The target is the type I restriction modification DNA specificity domain-containing protein of Brachyspira aalborgi, possibly a single domain of it.

Target sequence: MNKIPTKKSGFNPNWQIKTLNEVCDKISAGGDKPDDCSTEKTEENQIPIFSNGIKNKGLCGYTKTPTITKPALTISARGTIGFACMRYESFFSIVRLICVIPNEKLVVLEFLCYALQYIIPQGEGTSVPQLTIPNFKKIEIPNITIEEQEKIGGYLSSIDAEIDNLKKQKELIKEMKRGAMQKLLSGEVRLLE

Starting nanobody, numbered sequentially like the target: QVQLVESGGGLVQAGGSLRLSCAASRRISDFKNVAWFRQAPGKEREFVAKIWTSIDYTTYGDSVKGRFTISRDNAEYLVYLQMDSLKPEDTAVYYCAATDRPTTLSSAPAFEYWGQGTQVTVSS

This is the structural model for those sequences.
Amino acid sequence: MNKIPTKKSGFNPNWQIKTLNEVCDKISAGGDKPDDCSTEKTEENQIPIFSNGIKNKGLCGYTKTPTITKPALTISARGTIGFACMRYESFFSIVRLICVIPNEKLVVLEFLCYALQYIIPQGEGTSVPQLTIPNFKKIEIPNITIEEQEKIGGYLSSIDAEIDNLKKQKELIKEMKRGAMQKLLSGEVRLLE
Amino acid sequence: QVQLVESGGGLVQAGGSLRLSCAASRRISDFKNVAWFRQAPGKEREFVAKIWTSIDYTTYGDSVKGRFTISRDNAEYLVYLQMDSLKPEDTAVYYCAATDRPTTLSSAPAFEYWGQGTQVTVSS
């Protein structure tokens, strides 16, 4: 049996469930890198190309024409398998990157992303099972009301926003420290004159 | 400092139409999402409509779908809410909201910037 292993369901056992196949409008895999692409964003190449992996959330170039034009999820099927990302712009997907367009009447994008992060193992190569489209479609998630999904997705996304803000503050403080070290240890600024 | 200013509210008979405008202090394309919410007396703030700035995508609350249309001025600072087939239940203060963080959420906490609101009253 090649079912993607999930944690023993961490969800409320009284909740009804549905498969990803039942609640998504599209589940597809990224194809080949487009012939006409660039490493930097240009006037002609405005559409991000996403591949697998955590680095830069998979951003690896730009092209002219998207393959996905609705808000979506991407899940890495290569490299760091199971890494899930919310995508809020048109994009082009490559290298078997799993792309999911939810049915908005059945599932909220943010809720779905967090539910998948909660139950899908994330890891490198042989440390986790291969994530194939047929097995991915069979993954089960809670079939709770849109209202409750909105509240769960909203709460978790607000926490992520705070985490991102703290990361920005940390990097700013690190740059301030680097600058101070340069000025004080070079003697450009003297503290006991 | 971001400012949003709604206009176009007023009194209208049931079955009528009204167009609301939201004027922003910066280009609409500089936001990720712009939305309309409404709040009737004694009720919670309710999602009405949302437009994305980076993709051609709009969403609507169930109670207004098919009757209301959100749109924006291509090169400028305005978002519109066209309200058709108005009902007394549409009576509320209408708010323009925006955020720099993209979201598919329809809840008020997902939005960072808010206008002061404009009153719409639909008489029977």

Every structure and binding outcome here comes from prediction, and none has been measured.

The first round makes the swap S106G in the binder's CDR3. By the model, the variant is far less likely to bind, and the starting design remains the current lead. S106 hydrogen-bonds through its backbone to the target's E150, whereas the glycine variant finds no dependable docking position. Glycine could make the same bond, so the cost may lie in loosening the loop that presents it.

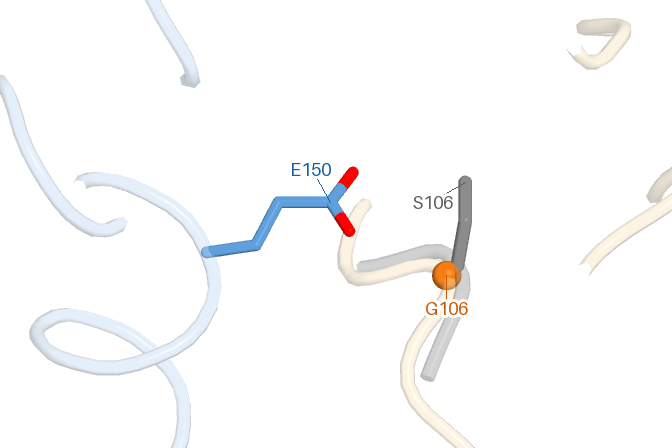
S106G beside the target's E150, with the old side chain in gray, the new one in orange and target residues in blue. In every panel, a dashed line is a polar contact in that particular model; the text follows the consensus of the predictions, so the two can differ.

Round two combines R101W and T103F in CDR3. The modelled interface deteriorates sharply, and both are dropped. In the lead, R101 rests against the target's A161 and T103 hydrogen-bonds to its E110. Phenylalanine cannot supply that side-chain bond, and the aromatic rings may be hard to accommodate, but without a reliable model of the complex the blame cannot be divided.

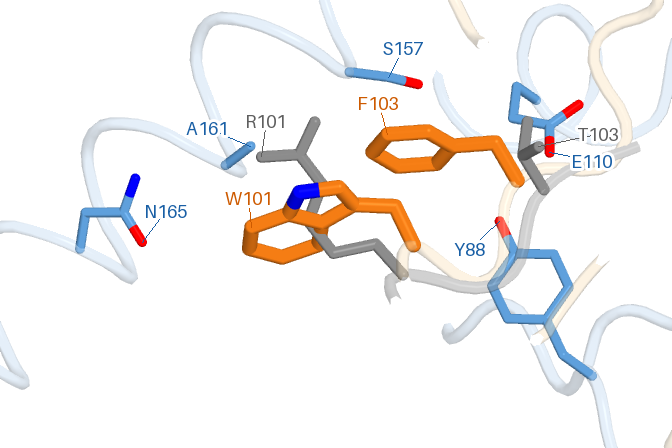
R101W and T103F with target residues Y88, E110, S157, A161 and N165.

Next comes T59Y in CDR2, which is predicted to be very harmful and is set aside. The binder's T59 only grazes the target's E104, and with tyrosine the model cannot place the nanobody convincingly. A light contact need not mean spare room: the ring may crowd this edge of the site.

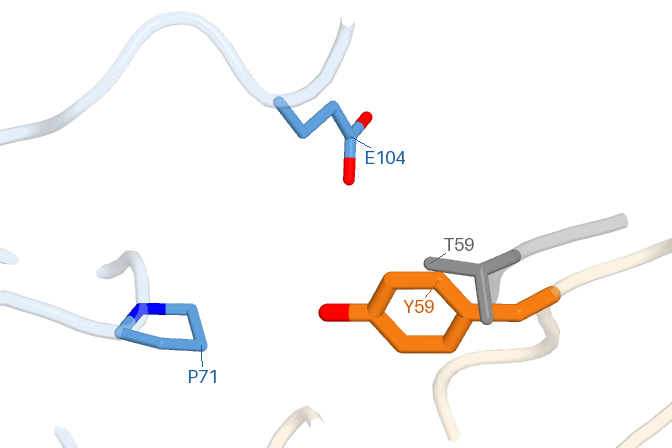
T59Y near the target's P71 and E104.

Round four tries R101W alone. Predicted affinity is lower, so the lead stands. The arginine's contact with target A161 gives way to an uncertain binding arrangement. A flexible, positive side chain may suit this spot, near the target's acidic D164, better than a rigid ring. The loss is smaller than in round two, suggesting that T103F added harm there.

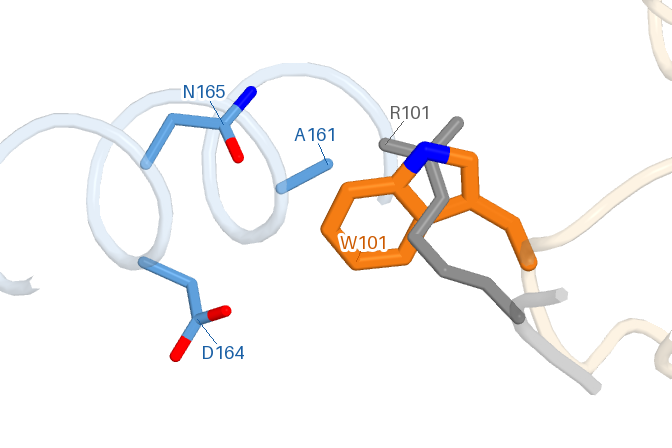
R101W with target residues A161, D164 and N165.

Round five makes the CDR3 swap T103S. The modelled interface improves, and this variant becomes the current lead. Threonine's hydrogen bond to target E110 disappears, with serine merely brushing Y88 and E110. Elsewhere, the binder's S106 gains a side-chain hydrogen bond to target E150, while its I55 loses contact with target K70. Removing a methyl group may let the loop settle more favorably against E150.

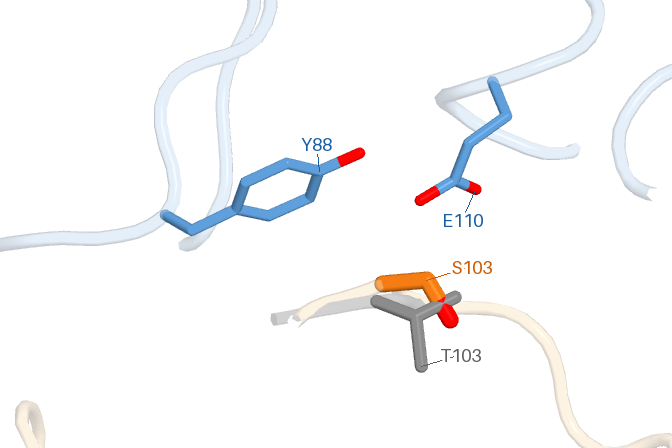
T103S beside the target's Y88 and E110.

Round six brings together I55R in CDR2 with S103R and S106K in CDR3. The combination is predicted to be harmful and is not kept. R55 trades isoleucine's packing on the target's P71, E89 and S90 for hydrogen bonds to the backbone of T69 and Y88. R103 makes only glancing contacts, and K106 keeps the backbone bond to target E150 but loses the side-chain one. The binder's S54 also switches its bond from the backbone of target Y88 to E89, and its T104 picks up contact with Y88. The new contacts apparently fail to repay the losses, though no single swap can be blamed.

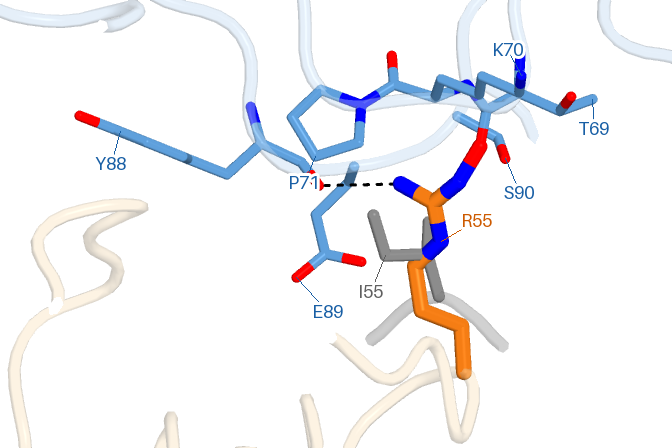
I55R among target residues T69, K70, P71, Y88, E89 and S90.

In round seven, S54H in CDR2 accompanies L105Y in CDR3. Predicted affinity is much lower, and the lead is unchanged. S54 had bonded to the backbone of target Y88, and L105 had lain against the target's E110 and E150; the variant has no trustworthy docked structure. Histidine may not fit where serine did, or tyrosine's hydroxyl may be poorly accommodated. The pairing leaves this open.

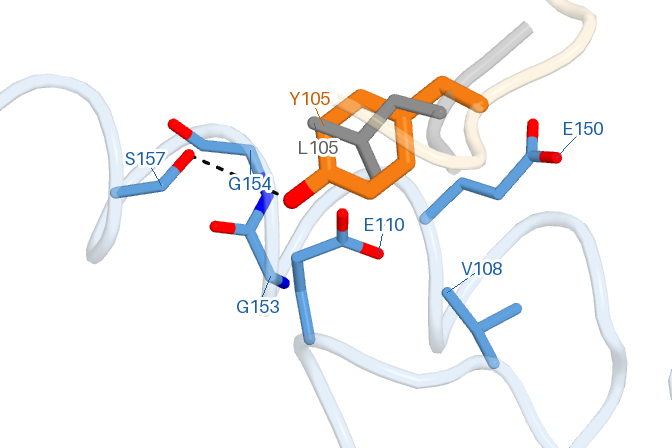
L105Y with target residues V108, E110, E150, G153, G154 and S157.

Round eight changes Y57W in CDR2 along with P102I and T104K in CDR3. The model finds this variant far less likely to bind, and it is discarded. It yields no settled complex, and each replaced residue had a role. Y57 lay on target P71 and bonded to E104, while P102 leaned on target Y88. T104 nestled against the target's P71 and L109 and bonded to E110 through both backbone and side chain. Lysine complements glutamate in charge, but probably cannot reproduce that compact fit.

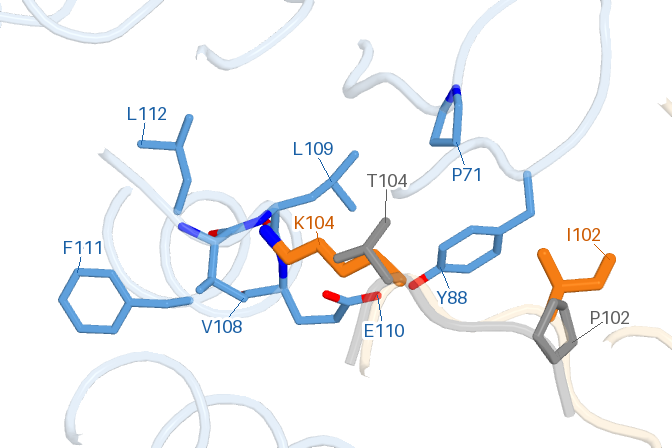
T104K and P102I overlaid on the lead's pose, with target residues including P71, Y88, L109 and E110.

Round nine tests P102R in CDR3. The modelled interface deteriorates, and the lead keeps its proline. Arginine preserves the contact with target Y88 and adds a salt bridge to E89, while binder residues I55 and S107 gain contacts with target K70 and E150, respectively. However, the binder loses S54's bond to Y88, R101's contact with A161 and S106's side-chain bond to E150, and its framework K65 approaches the target's like-charged K105. In this setting, the salt bridge seems not to cover the cost of rearrangement.

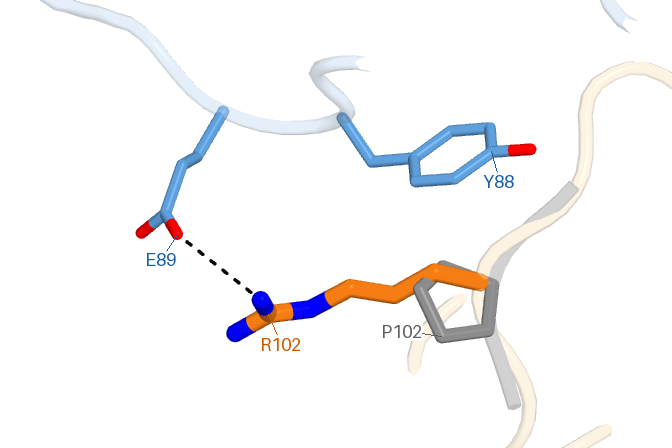
P102R beside the target's Y88 and E89.

The tenth round makes the swap S106T. It is predicted to be helpful and is carried forward. Like serine, threonine bonds to target E150 through both backbone and side chain, and the binder's T104 now also packs against target E110. The branched side chain may steady the loop while retaining the hydroxyl that glycine and lysine lack.

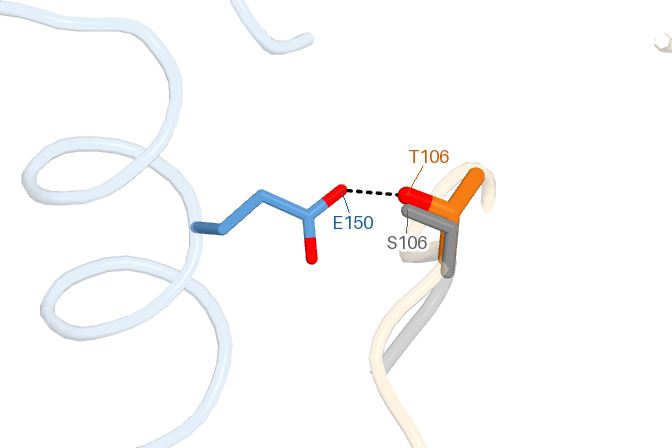
S106T beside the target's E150.

Round eleven introduces L105K. Predicted affinity falls steeply, so leucine stays. It covers the target's E110, E150, G153 and G154, whereas the lysine variant cannot be docked with any certainty. Although the glutamates might seem to invite a positive charge, their carbon stems and the neighboring glycines probably offer a surface better suited to nonpolar packing.

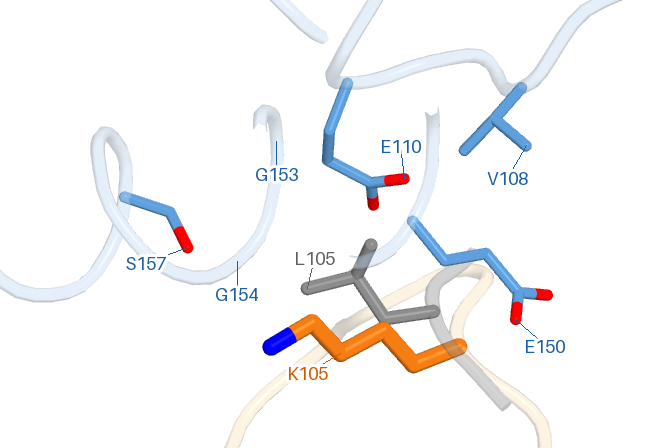
L105K with target residues V108, E110, E150, G153, G154 and S157.

Round twelve pairs K32A in CDR1 with L105F. By the model, the result is more likely to bind, and it takes over as the current lead. Position 32 has no lasting contact with the target either way. F105 retains leucine's partners and reaches target V108 as well, while the binder's S107 gains a hydrogen bond to E150. A flat ring plausibly lies well over helical glycines, though an indirect contribution from K32A cannot be excluded. Ring size alone thus seems unlikely to explain round seven.

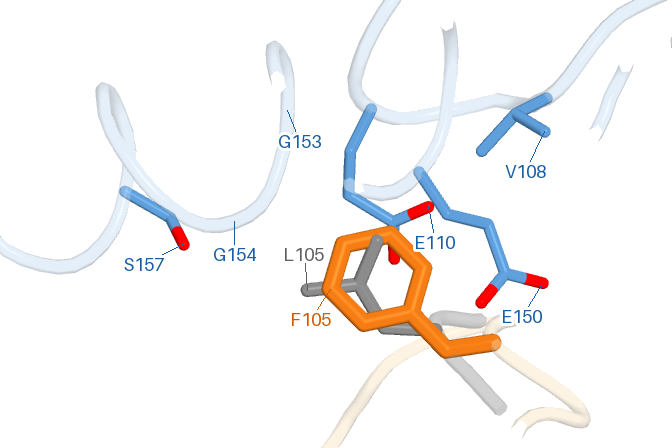
L105F with target residues V108, E110, E150, G153, G154 and S157.

Round thirteen applies S103Q and T104L in CDR3. The pair is predicted to be highly harmful and goes no further. S103 had only skimmed the target's Y88 and E110, but T104 had packed against L109 and E110 and hydrogen-bonded to the latter. No credible complex emerges. Loss of the threonine hydroxyl is a reasonable suspect, as in round eight, although glutamine's extra bulk may also matter.

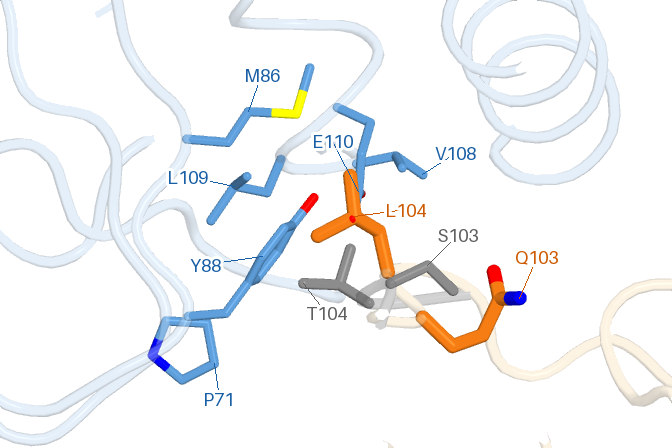
T104L and S103Q overlaid on the lead's pose, with target residues P71, M86, Y88, V108, L109 and E110.

Round fourteen makes the CDR2 swap W52I. The modelled interface deteriorates markedly, and the lead is retained. Tryptophan spans the target's P71 and Y88, and with isoleucine the nanobody's placement becomes uncertain. With the rest of this lead unchanged, the smaller side chain probably leaves that patch poorly covered.

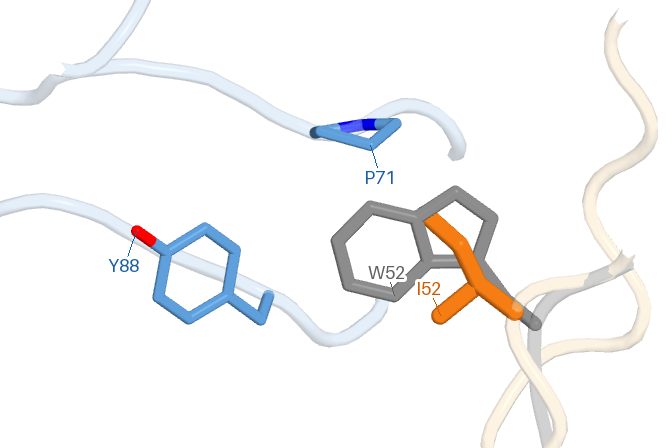
W52I overlaid on the lead's pose, near the target's P71 and Y88.

Round fifteen combines S29D in CDR1 with W52I and P102R. Predicted affinity is higher, and all three enter the lead. Position 29 makes no consistent target contact before or after. I52 gives up target Y88 and scarcely reaches P71, while R102 lies against Y88 as proline did, without the earlier salt bridge. W52I and P102R were each predicted to be harmful alone, the latter in an older lead. Shrinking one residue may make room for the other beside Y88, but the contacts do not explain the gain, and S29D was never tested separately.

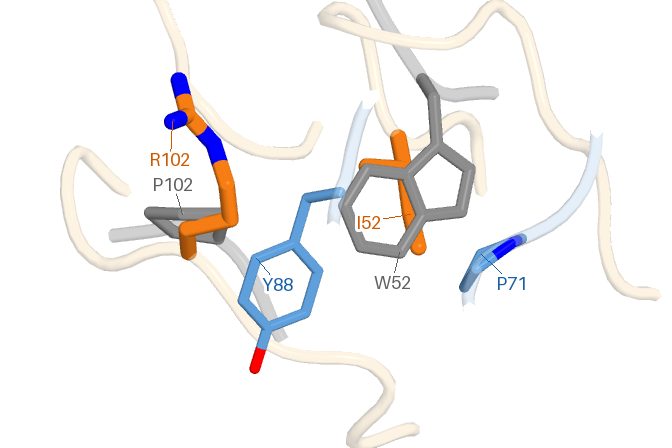
W52I and P102R beside the target's P71 and Y88.

This is the best design overall, carrying S29D, K32A, W52I, P102R, T103S, L105F and S106T. It has a confidently modelled interface and is predicted to be far more likely to bind than the start.

Final sequence: QVQLVESGGGLVQAGGSLRLSCAASRRIDDFANVAWFRQAPGKEREFVAKIITSIDYTTYGDSVKGRFTISRDNAEYLVYLQMDSLKPEDTAVYYCAATDRRSTFTSAPAFEYWGQGTQVTVSS

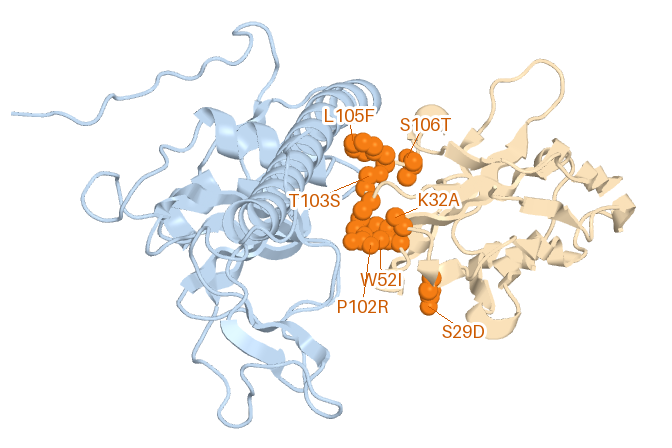
The final complex, with the target in pale blue, the binder in pale orange and side chains that differ from the start as orange spheres.

Against this target, the predictions favor a CDR3 that alternates small hydroxyl-bearing residues with nonpolar packing. Binder T104 bonds to target E110 while fitting against P71 and L109, and binder T106 and S107 hold target E150. Between them, position 105 suits leucine or, apparently better, phenylalanine over the target's V108, G153 and G154. Serine is preferred at binder position 103, and arginine over tryptophan at 101.

CDR2 supplies the other part of the modelled interface. I55 packs into the target loops around P71 and Y88, S54 bonds to the Y88 backbone, and Y57 and T59 bond to target E104. Binder positions 52 and 102 are best considered together, since isoleucine and arginine were favored there only in combination, alongside S29D. The predictions argue against glycine at binder position 106, lysine at 105 and tyrosine at 59, and they counsel caution about replacing T104 or adding positive charges simply because target glutamates lie nearby.